# Side-chain choices in a minibinder against a putative pre-16S rRNA nuclease

The target was a bacterial putative pre-16S rRNA nuclease.

Target sequence: MTRSFGLDVGTRTVGVAVSDGLGLTAQPVTTLRRTSLRADLTELRRLAEHHSVEHVVVGLPLNMDGTEGPSAVEARRFGEAVARQLGLPVDYWDERLTTAAANRVLLEADLSRARRKAVVDRVAAALILQGWLDAHRATAHGDEP

Starting binder sequence: GEEERFRKLRELGFSPRTSSLLVEFFELIREELIKEGDEAEKQVEKAFNYFMAWAREFYRRNQ

Structure prediction before any mutation:
Amino acid sequence: MTRSFGLDVGTRTVGVAVSDGLGLTAQPVTTLRRTSLRADLTELRRLAEHHSVEHVVVGLPLNMDGTEGPSAVEARRFGEAVARQLGLPVDYWDERLTTAAANRVLLEADLSRARRKAVVDRVAAALILQGWLDAHRATAHGDEP
Amino acid sequence: GEEERFRKLRELGFSPRTSSLLVEFFELIREELIKEGDEAEKQVEKAFNYFMAWAREFYRRNQ
């Protein structure tokens, strides 16, 4: 039974979601306020132990053309720190299908920064993790198209 | 509406749980837009259609 985190790494926050023990569904856990890398990782370790997490999926906010911009570089840096300091395996998940389009929607919707962040924080990490789970899901329904 | 968006996401190939999360996302955006002005449904529909077009092309390229 393997539980995974999904992480939505931002400049000021980290969104956290966790899978169920069967690896089928993702649920939001919390949004961590970033203060320093050391403090961020200390809190993430506490959450990982509390939820018995053995694997981490980090969202990769690629540019729409598939290249890495500053946000993707920062997400990779955070993921490398997680792997090294928490000792957990880390995978990356292309956010373009879920959260990159969602972020574009927020910009076009002309919401205030605080309101955009509140919307994003509620679902983004779960979307990242669920996307990864869907793509890597072992299922008994092999007859589904 | 929410039911129509869910159906469209499911038809494109998203899992039931991912489809539900996406519908929730667009509803939360709509709720915030209502607080900001009178174009909430129009803006949400435009954003959803943009997402669907991009997702459809993404699936074609990566399947």
């Amino acid at each position: 039974m393997t539980r995974s985190f999904g992480l939505d790494v931002g400049t000021r926050t980290v969104g956290v979601a966790v899978s169920d023990g069967l690896g089928l569904t993702a649920q939001p856990v919390t949004t961590l306020r970033r203060t320093s890398l050391r403090a961020d990782l200390t809190e993430l370790r506490r959450l990982a132990e509390h939820h018995s997490v053995e694997h981490v999926v980090v969202g990769l906010p690629l540019n729409m053309d598939g290249t890495e911009g500053p946000s993707a570089v920062e997400a990779r840096r955070f993921g490398e720190a997680v792997a090294r300091q928490l000792g957990l395996p880390v995978d990356y998940w292309d956010e373009r299908l879920t959260t990159a389009a969602a972020n574009r929607v927020l910009l076009e919707a002309d919401l205030s920064r605080a309101r955009r962040k509140a919307v994003v924080d509620r679902v983004a990490a779960a979307l990242i993790l669920q996307g990864w789970l869907d793509a890597h899901r072992a299922t008994a329904h092999g007859d589904e198209p | 509406g929410e039911e129509e968006r869910f159906r469209k996401l499911r038809e494109l190939g998203f899992s039931p749980r991912t489809s539900s999360l996406l519908v929730e996302f667009f509803e939360l955006i709509r709720e915030e837009l209502i607080k900001e002005g009178d174009e909430a449904e129009k803006q949400v529909e435009k954003a959803f259609n943009y997402f669907m077009a991009w997702a459809r092309e993404f699936y074609r390229r990566n399947q």

All structures and binding outcomes described here were computed rather than measured.

## Helix 2 and the loop before it

Design 1 combined R17K, E24D and F26K, and the predicted outcome was a loss of binding relative to the parent, the best design so far. In the binder's helix 2, R17 had rested against target T25 and Q130, E24 against V123, and F26 against V105. The variant could not be placed reliably on the target. Putting a charge against a valine may have been costly, but the substitutions were not tested separately.

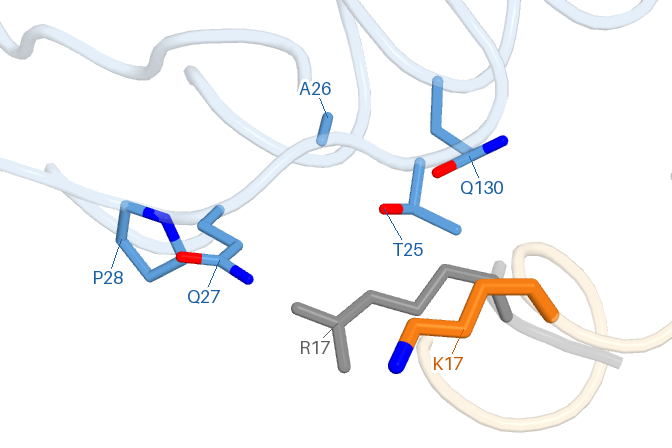
R17K beside target T25, A26, Q27, P28 and Q130, with the old side chain in gray, the new one in orange and target residues in blue. Throughout, dashed lines are the polar contacts of just the one model drawn; the discussion ignores those that don't recur across predictions.

Design 2, with F14V, S15K and Y59F, was expected to lower affinity. Binder F14 in the loop and Y59 in helix 3 had both touched target L97, while loop residue S15 hydrogen-bonded to target D134. No dependable complex emerged. Lysine could in principle pair with aspartate, but it is much longer than serine, and valine offers less nonpolar surface than phenylalanine.

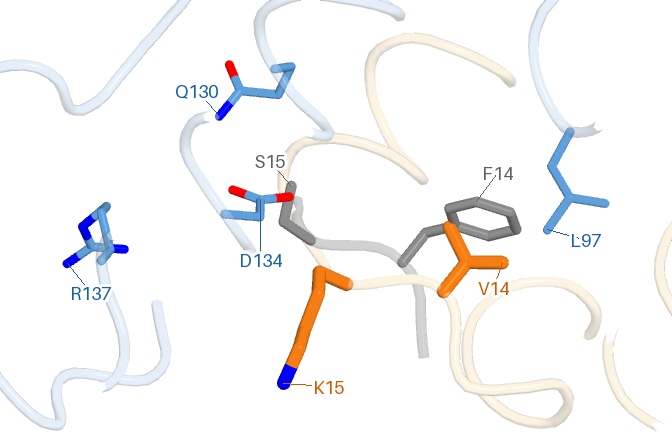
S15K and F14V near target L97, Q130, D134 and R137.

Design 3 carried S15E, L28F and E36M and was predicted to associate less readily than the parent. Besides the S15 hydrogen bond, it altered L28, which had lain against target V119 and R122, and E36, which had formed a salt bridge with target R115. Its binding mode was uncertain. An acid placed near target D134 was one plausible liability among several.

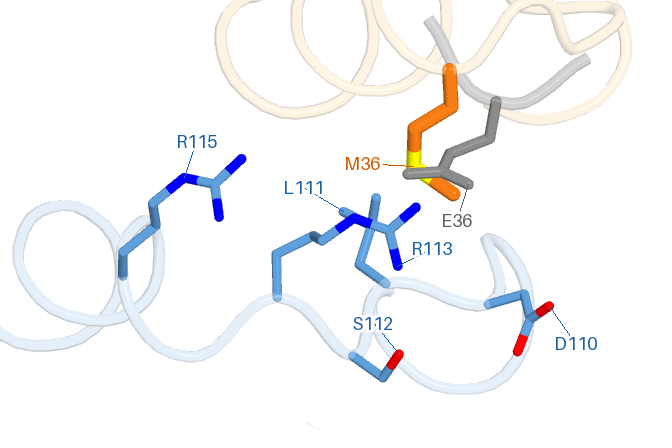
E36M beside target D110, L111, S112, R113 and R115.

## Position 50 and the contact faces of helices 2 and 3

Design 4, Y50A, registered as probably neutral for predicted affinity, and the parent was retained. In helix 3, the tyrosine had leaned on target R104, whereas alanine only grazed target E108. Since a whole aromatic ring could be removed without evident cost, its contact apparently contributed little.

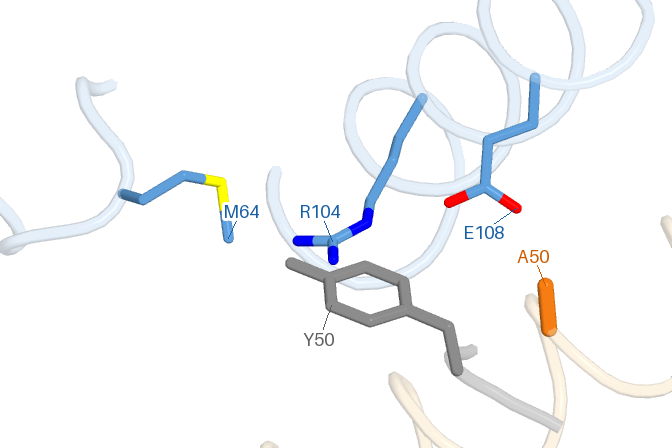
Y50A with target M64, R104 and E108.

In design 5, modelled binding after T18S, L22I and L28D was worse than the parent's. Along helix 2, T18 had hydrogen-bonded to target D134, L22 had met target L127, and L28 had covered target V119 and R122. The new contacts could not be established. Although T18S and L22I were conservative, L28D exchanged a nonpolar side chain for a short, charged one, making it a reasonable but unproven suspect.

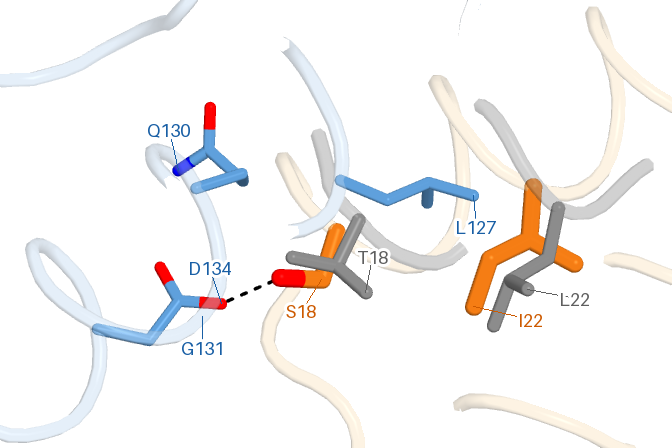
T18S and L22I facing target L127, Q130, G131 and D134.

For design 6, with R17N, L21Y and Y50L, computed affinity held steady, and none of the substitutions was kept. Binder N17 still touched target Q130 but exchanged the T25 contact for a hydrogen bond to the backbone of target L24. Y21 preserved leucine's contacts with target A126, L127 and Q130 and added a hydrogen bond to the A26 backbone. Binder position 50 shifted from target R104 to E108. New hydrogen bonds thus brought no net gain, perhaps because polar groups must give up water to form them.

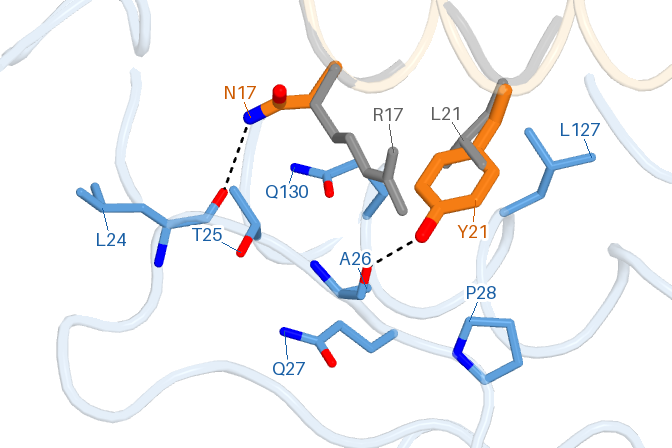
L21Y and R17N among target L24, T25, A26, L127 and Q130.

The predicted result of F14I, L33F and A47Y in design 7 was poorer engagement. In the parent, F14 had contacted target L97, L33 had sat against target A109 and L111, and A47 in helix 3 had just reached target V105. The variant gave no trustworthy arrangement. Larger rings at 33 and 47 might have crowded the interface, and the loss of the ring at 14 could also have mattered.

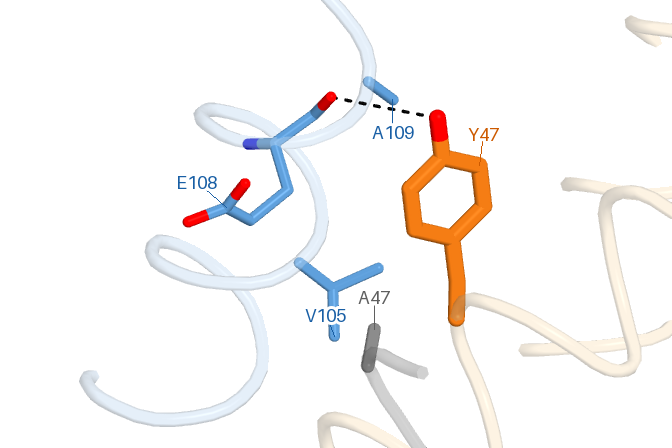
A47Y near target V105, E108 and A109.

Design 8, E36L, was not expected to alter affinity and was set aside. The helix 2 glutamate had formed a salt bridge with target R115; leucine instead packed against both R115 and L111. Binder E32 also lost its packing against R115. Nonpolar contact may have compensated for an ion pair that was worth little, as exposed ones often are.

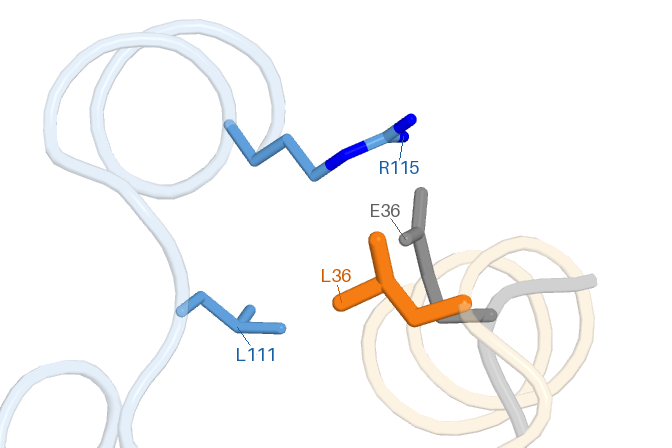
E36L with target L111 and R115, the old binder superimposed on the new pose.

Design 9, Y50Q, was modelled as associating about as readily as the parent, which stayed in place. Glutamine replaced the tyrosine's contact with target R104 by a hydrogen bond to target E108. Together with Y50A, this suggested a permissive position that accepted quite different side chains.

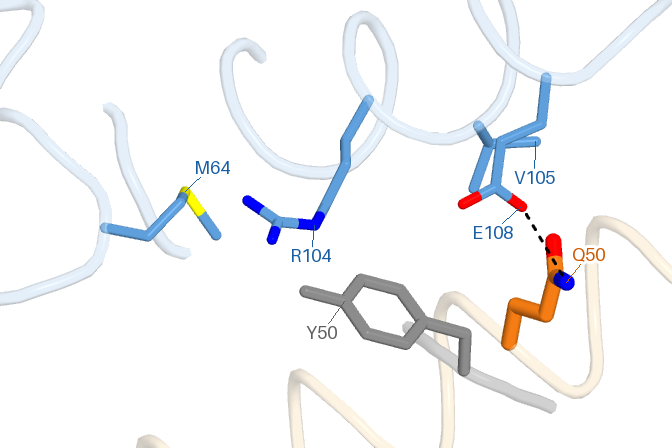
Y50Q near target M64, R104, V105 and E108.

Design 10, L28E, pointed to a loss of predicted affinity. The leucine had packed against target V119 and R122, and with glutamate the binder had no well-defined placement. A nearby arginine might seem to invite an acid, but arginine also has a hydrocarbon stem. This single substitution suggested that position 28 suited a nonpolar side chain, although the result with L28F in design 3 left open whether a bulkier one would serve.

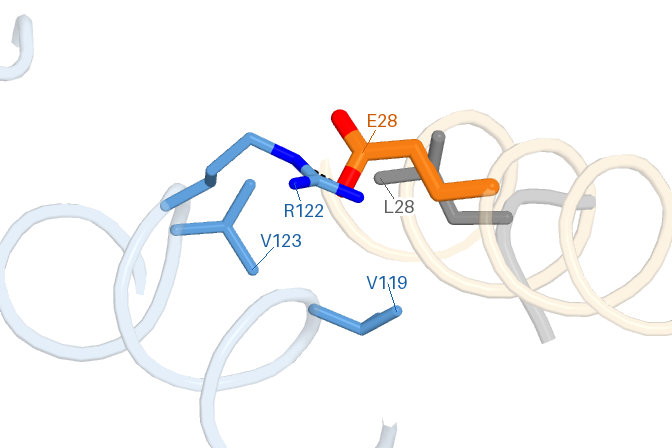
L28E opposite target V119, R122 and V123.

## Around target R96 and D134

In design 11, predicted binding after W54Y was better than the parent's, and this variant became the new parent. The helix 3 tryptophan had contacted target M64, R96 and L97. Tyrosine kept M64, reached A101 and R104 on the target helix, and hydrogen-bonded to the backbone of R96. The smaller ring may have fitted more comfortably between loop and helix, with its hydroxyl providing a polar anchor.

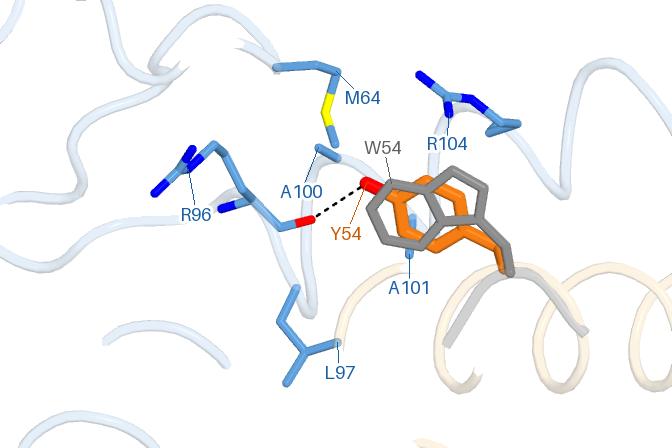
W54Y among target M64, R96, L97, A101 and R104, the old binder superimposed on the new pose.

For design 12, S15D, computed affinity declined sharply. The loop serine had hydrogen-bonded to target D134, and the aspartate variant yielded no credible complex. Aspartate normally cannot donate that bond and would bring negative charges together. Lysine and glutamate here had also appeared in lower-ranked designs, consistent with a need for a small, neutral donor.

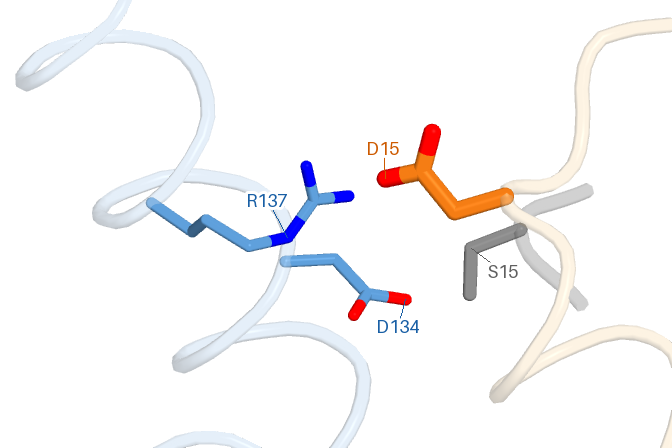
S15D beside target D134 and R137.

The outcome of T18G in design 13 was a large predicted loss of binding. Threonine had supplied another hydrogen bond to target D134, and without it the binder's position was unresolved. Glycine both removes the hydroxyl and tends to destabilize helices, so the cost could have come from the missing bond, a looser helix 2, or both.

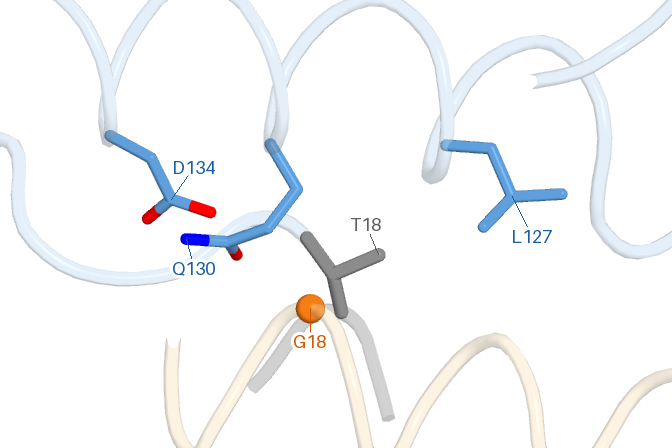
T18G near target L127, Q130 and D134.

Design 14 combined R17E, L21Y and Y50A and was expected to weaken binding. Binder E17 retained contact with target T25 and Q130 and formed a salt bridge with target R137, but lay close to the like charge of D134. Y21 again hydrogen-bonded to the target A26 backbone, keeping A126 and L127 while losing Q130. Y50 packed against target E108 in this parent, and alanine scarcely reached it. Because L21Y and Y50A had appeared in neutral designs, repulsion at E17 was the likeliest explanation, though it was not isolated.

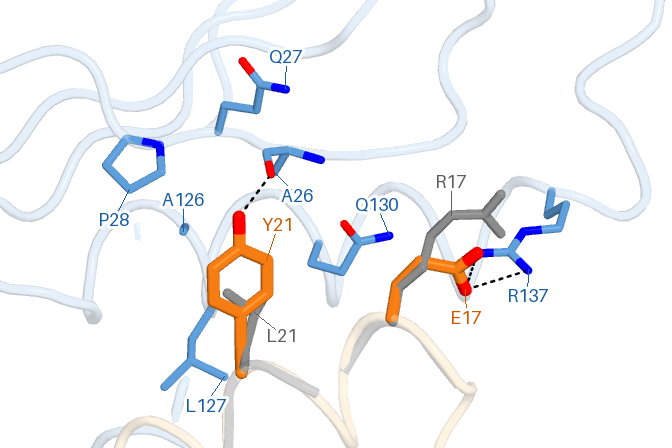
R17E and L21Y with target A26, A126, L127, Q130 and R137.

## The target surface from L97 to L127

Design 15, with I29L, D38K and Y50A, was predicted to associate far more readily than the parent, and all three substitutions were carried forward with W54Y. In the binder's loop, D38 had lacked a steady partner, whereas K38 packed against target D110 and formed a salt bridge with it. L29 in helix 2 kept isoleucine's contact with target L106, and A50 left target E108 and only brushed V105.

Contacts also shifted elsewhere. Binder E24, F25 and E36 picked up target V123, V120 and L111, respectively, while binder F26, L28 and K35 lost target V105, V119 and R115. Reversing the charge near D110 was an attractive explanation, and leucine, which suits helices better than isoleucine, may have helped helix 2 settle. Neither could be credited individually.

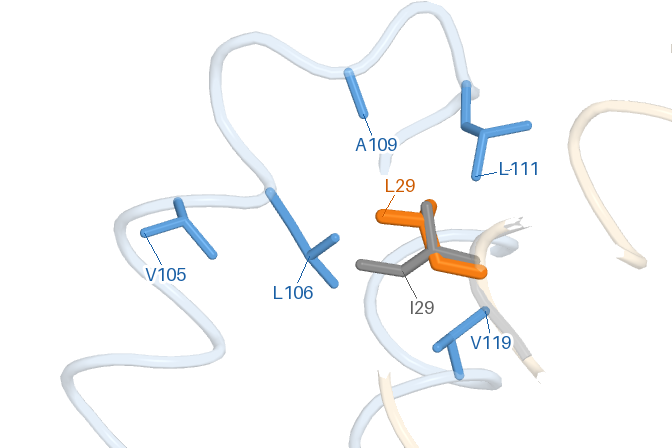
I29L among target V105, L106, A109, L111 and V119.

Design 16, Y59L, signalled a gain in predicted affinity and became the parent. Both side chains at this helix 3 position rested against target L97, so the contacts did not explain the difference. Leucine may simply have matched that nonpolar surface better.

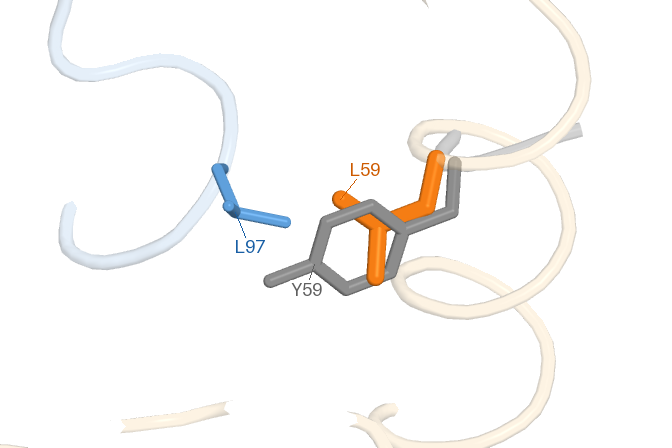
Y59L beside target L97.

In design 17, modelled binding after L29K, E32L and A55S was far worse than the parent's. L29 had lain against target L106, E32 had touched target L111 and V119 while pairing with R115, and A55 in helix 3 had skimmed target L97. No reliable bound structure was obtained. The substitutions put a charge at a nonpolar contact and removed an acid from a salt bridge, either of which could have been damaging.

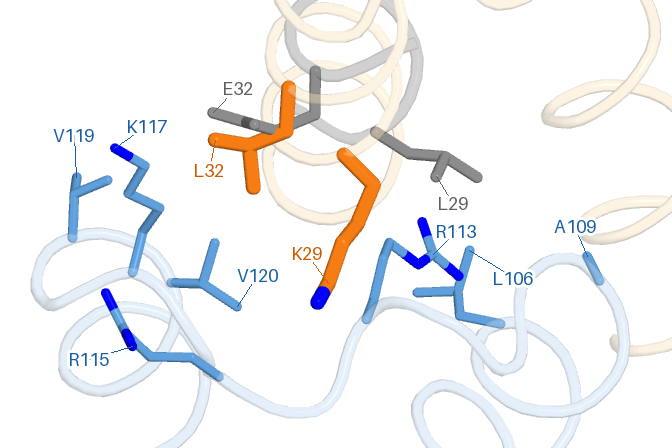
L29K and E32L near target L106, A109, R115, V119 and V120.

For design 18, with R17I, L21R and F25Q, predicted affinity fell steeply. R17 had contacted target T25 and Q130 and hydrogen-bonded to the A26 backbone, while L21 had met target A126, L127 and Q130. F25 had nestled among target A102, V105, L106, V119, V120 and V123. The variant's placement was too uncertain to interpret, but polar side chains at 21 and 25 plausibly disrupted the hydrophobic center of the interface.

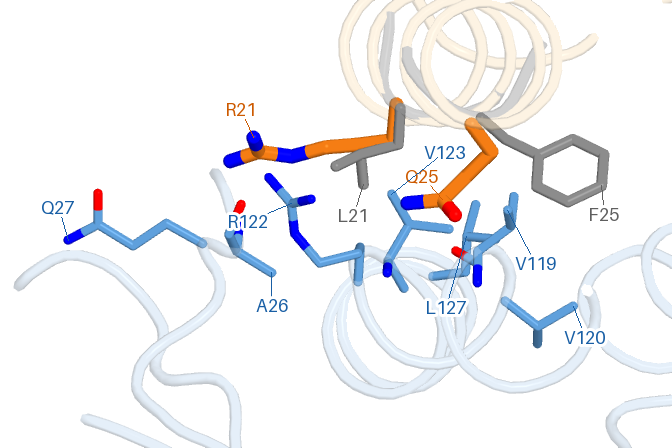
F25Q and L21R near target A26, V119, V120, V123 and L127, the variant superimposed on the earlier design's pose.

## The interface as a whole

Design 16 was the best overall, with far better predicted binding than the start and a confidently modelled interface. It carried I29L, D38K, Y50A, W54Y and Y59L.

Final binder sequence: GEEERFRKLRELGFSPRTSSLLVEFFELLREELIKEGKEAEKQVEKAFNAFMAYAREFLRRNQ

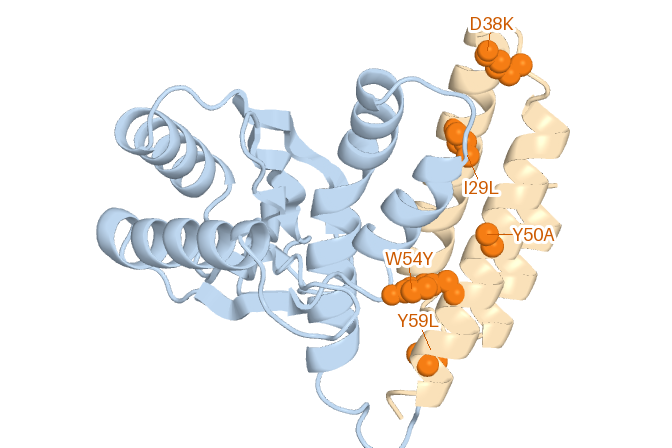
The whole final complex, with the target in pale blue, the binder in pale orange and side chains that differ from the start as orange spheres.

The predictions favored a nonpolar face on binder helix 2, with F25 between the target helices and leucines at 21, 22, 28, 29 and 33. Binder F14, F58 and L59 gathered around target L97, and F51 covered target A101 and A102. Many of these assignments rested on contacts or combined substitutions, but single substitutions supported tyrosine over tryptophan at 54 and leucine over tyrosine at 59.

Around that core, the predictions favored small hydroxyl side chains at binder positions 15 and 18 for target D134, and the best design paired K38 with target D110 and E32 with target R115. Position 50 was flexible in its requirements, and 36 accepted glutamate or leucine. The clearest choices to avoid were an acid at 15 or 28 and glycine at 18. Combined substitutions also argued against an acid at 17, charged or strongly polar side chains at 21, 25, 26 and 29, and added bulk at 33 and 47.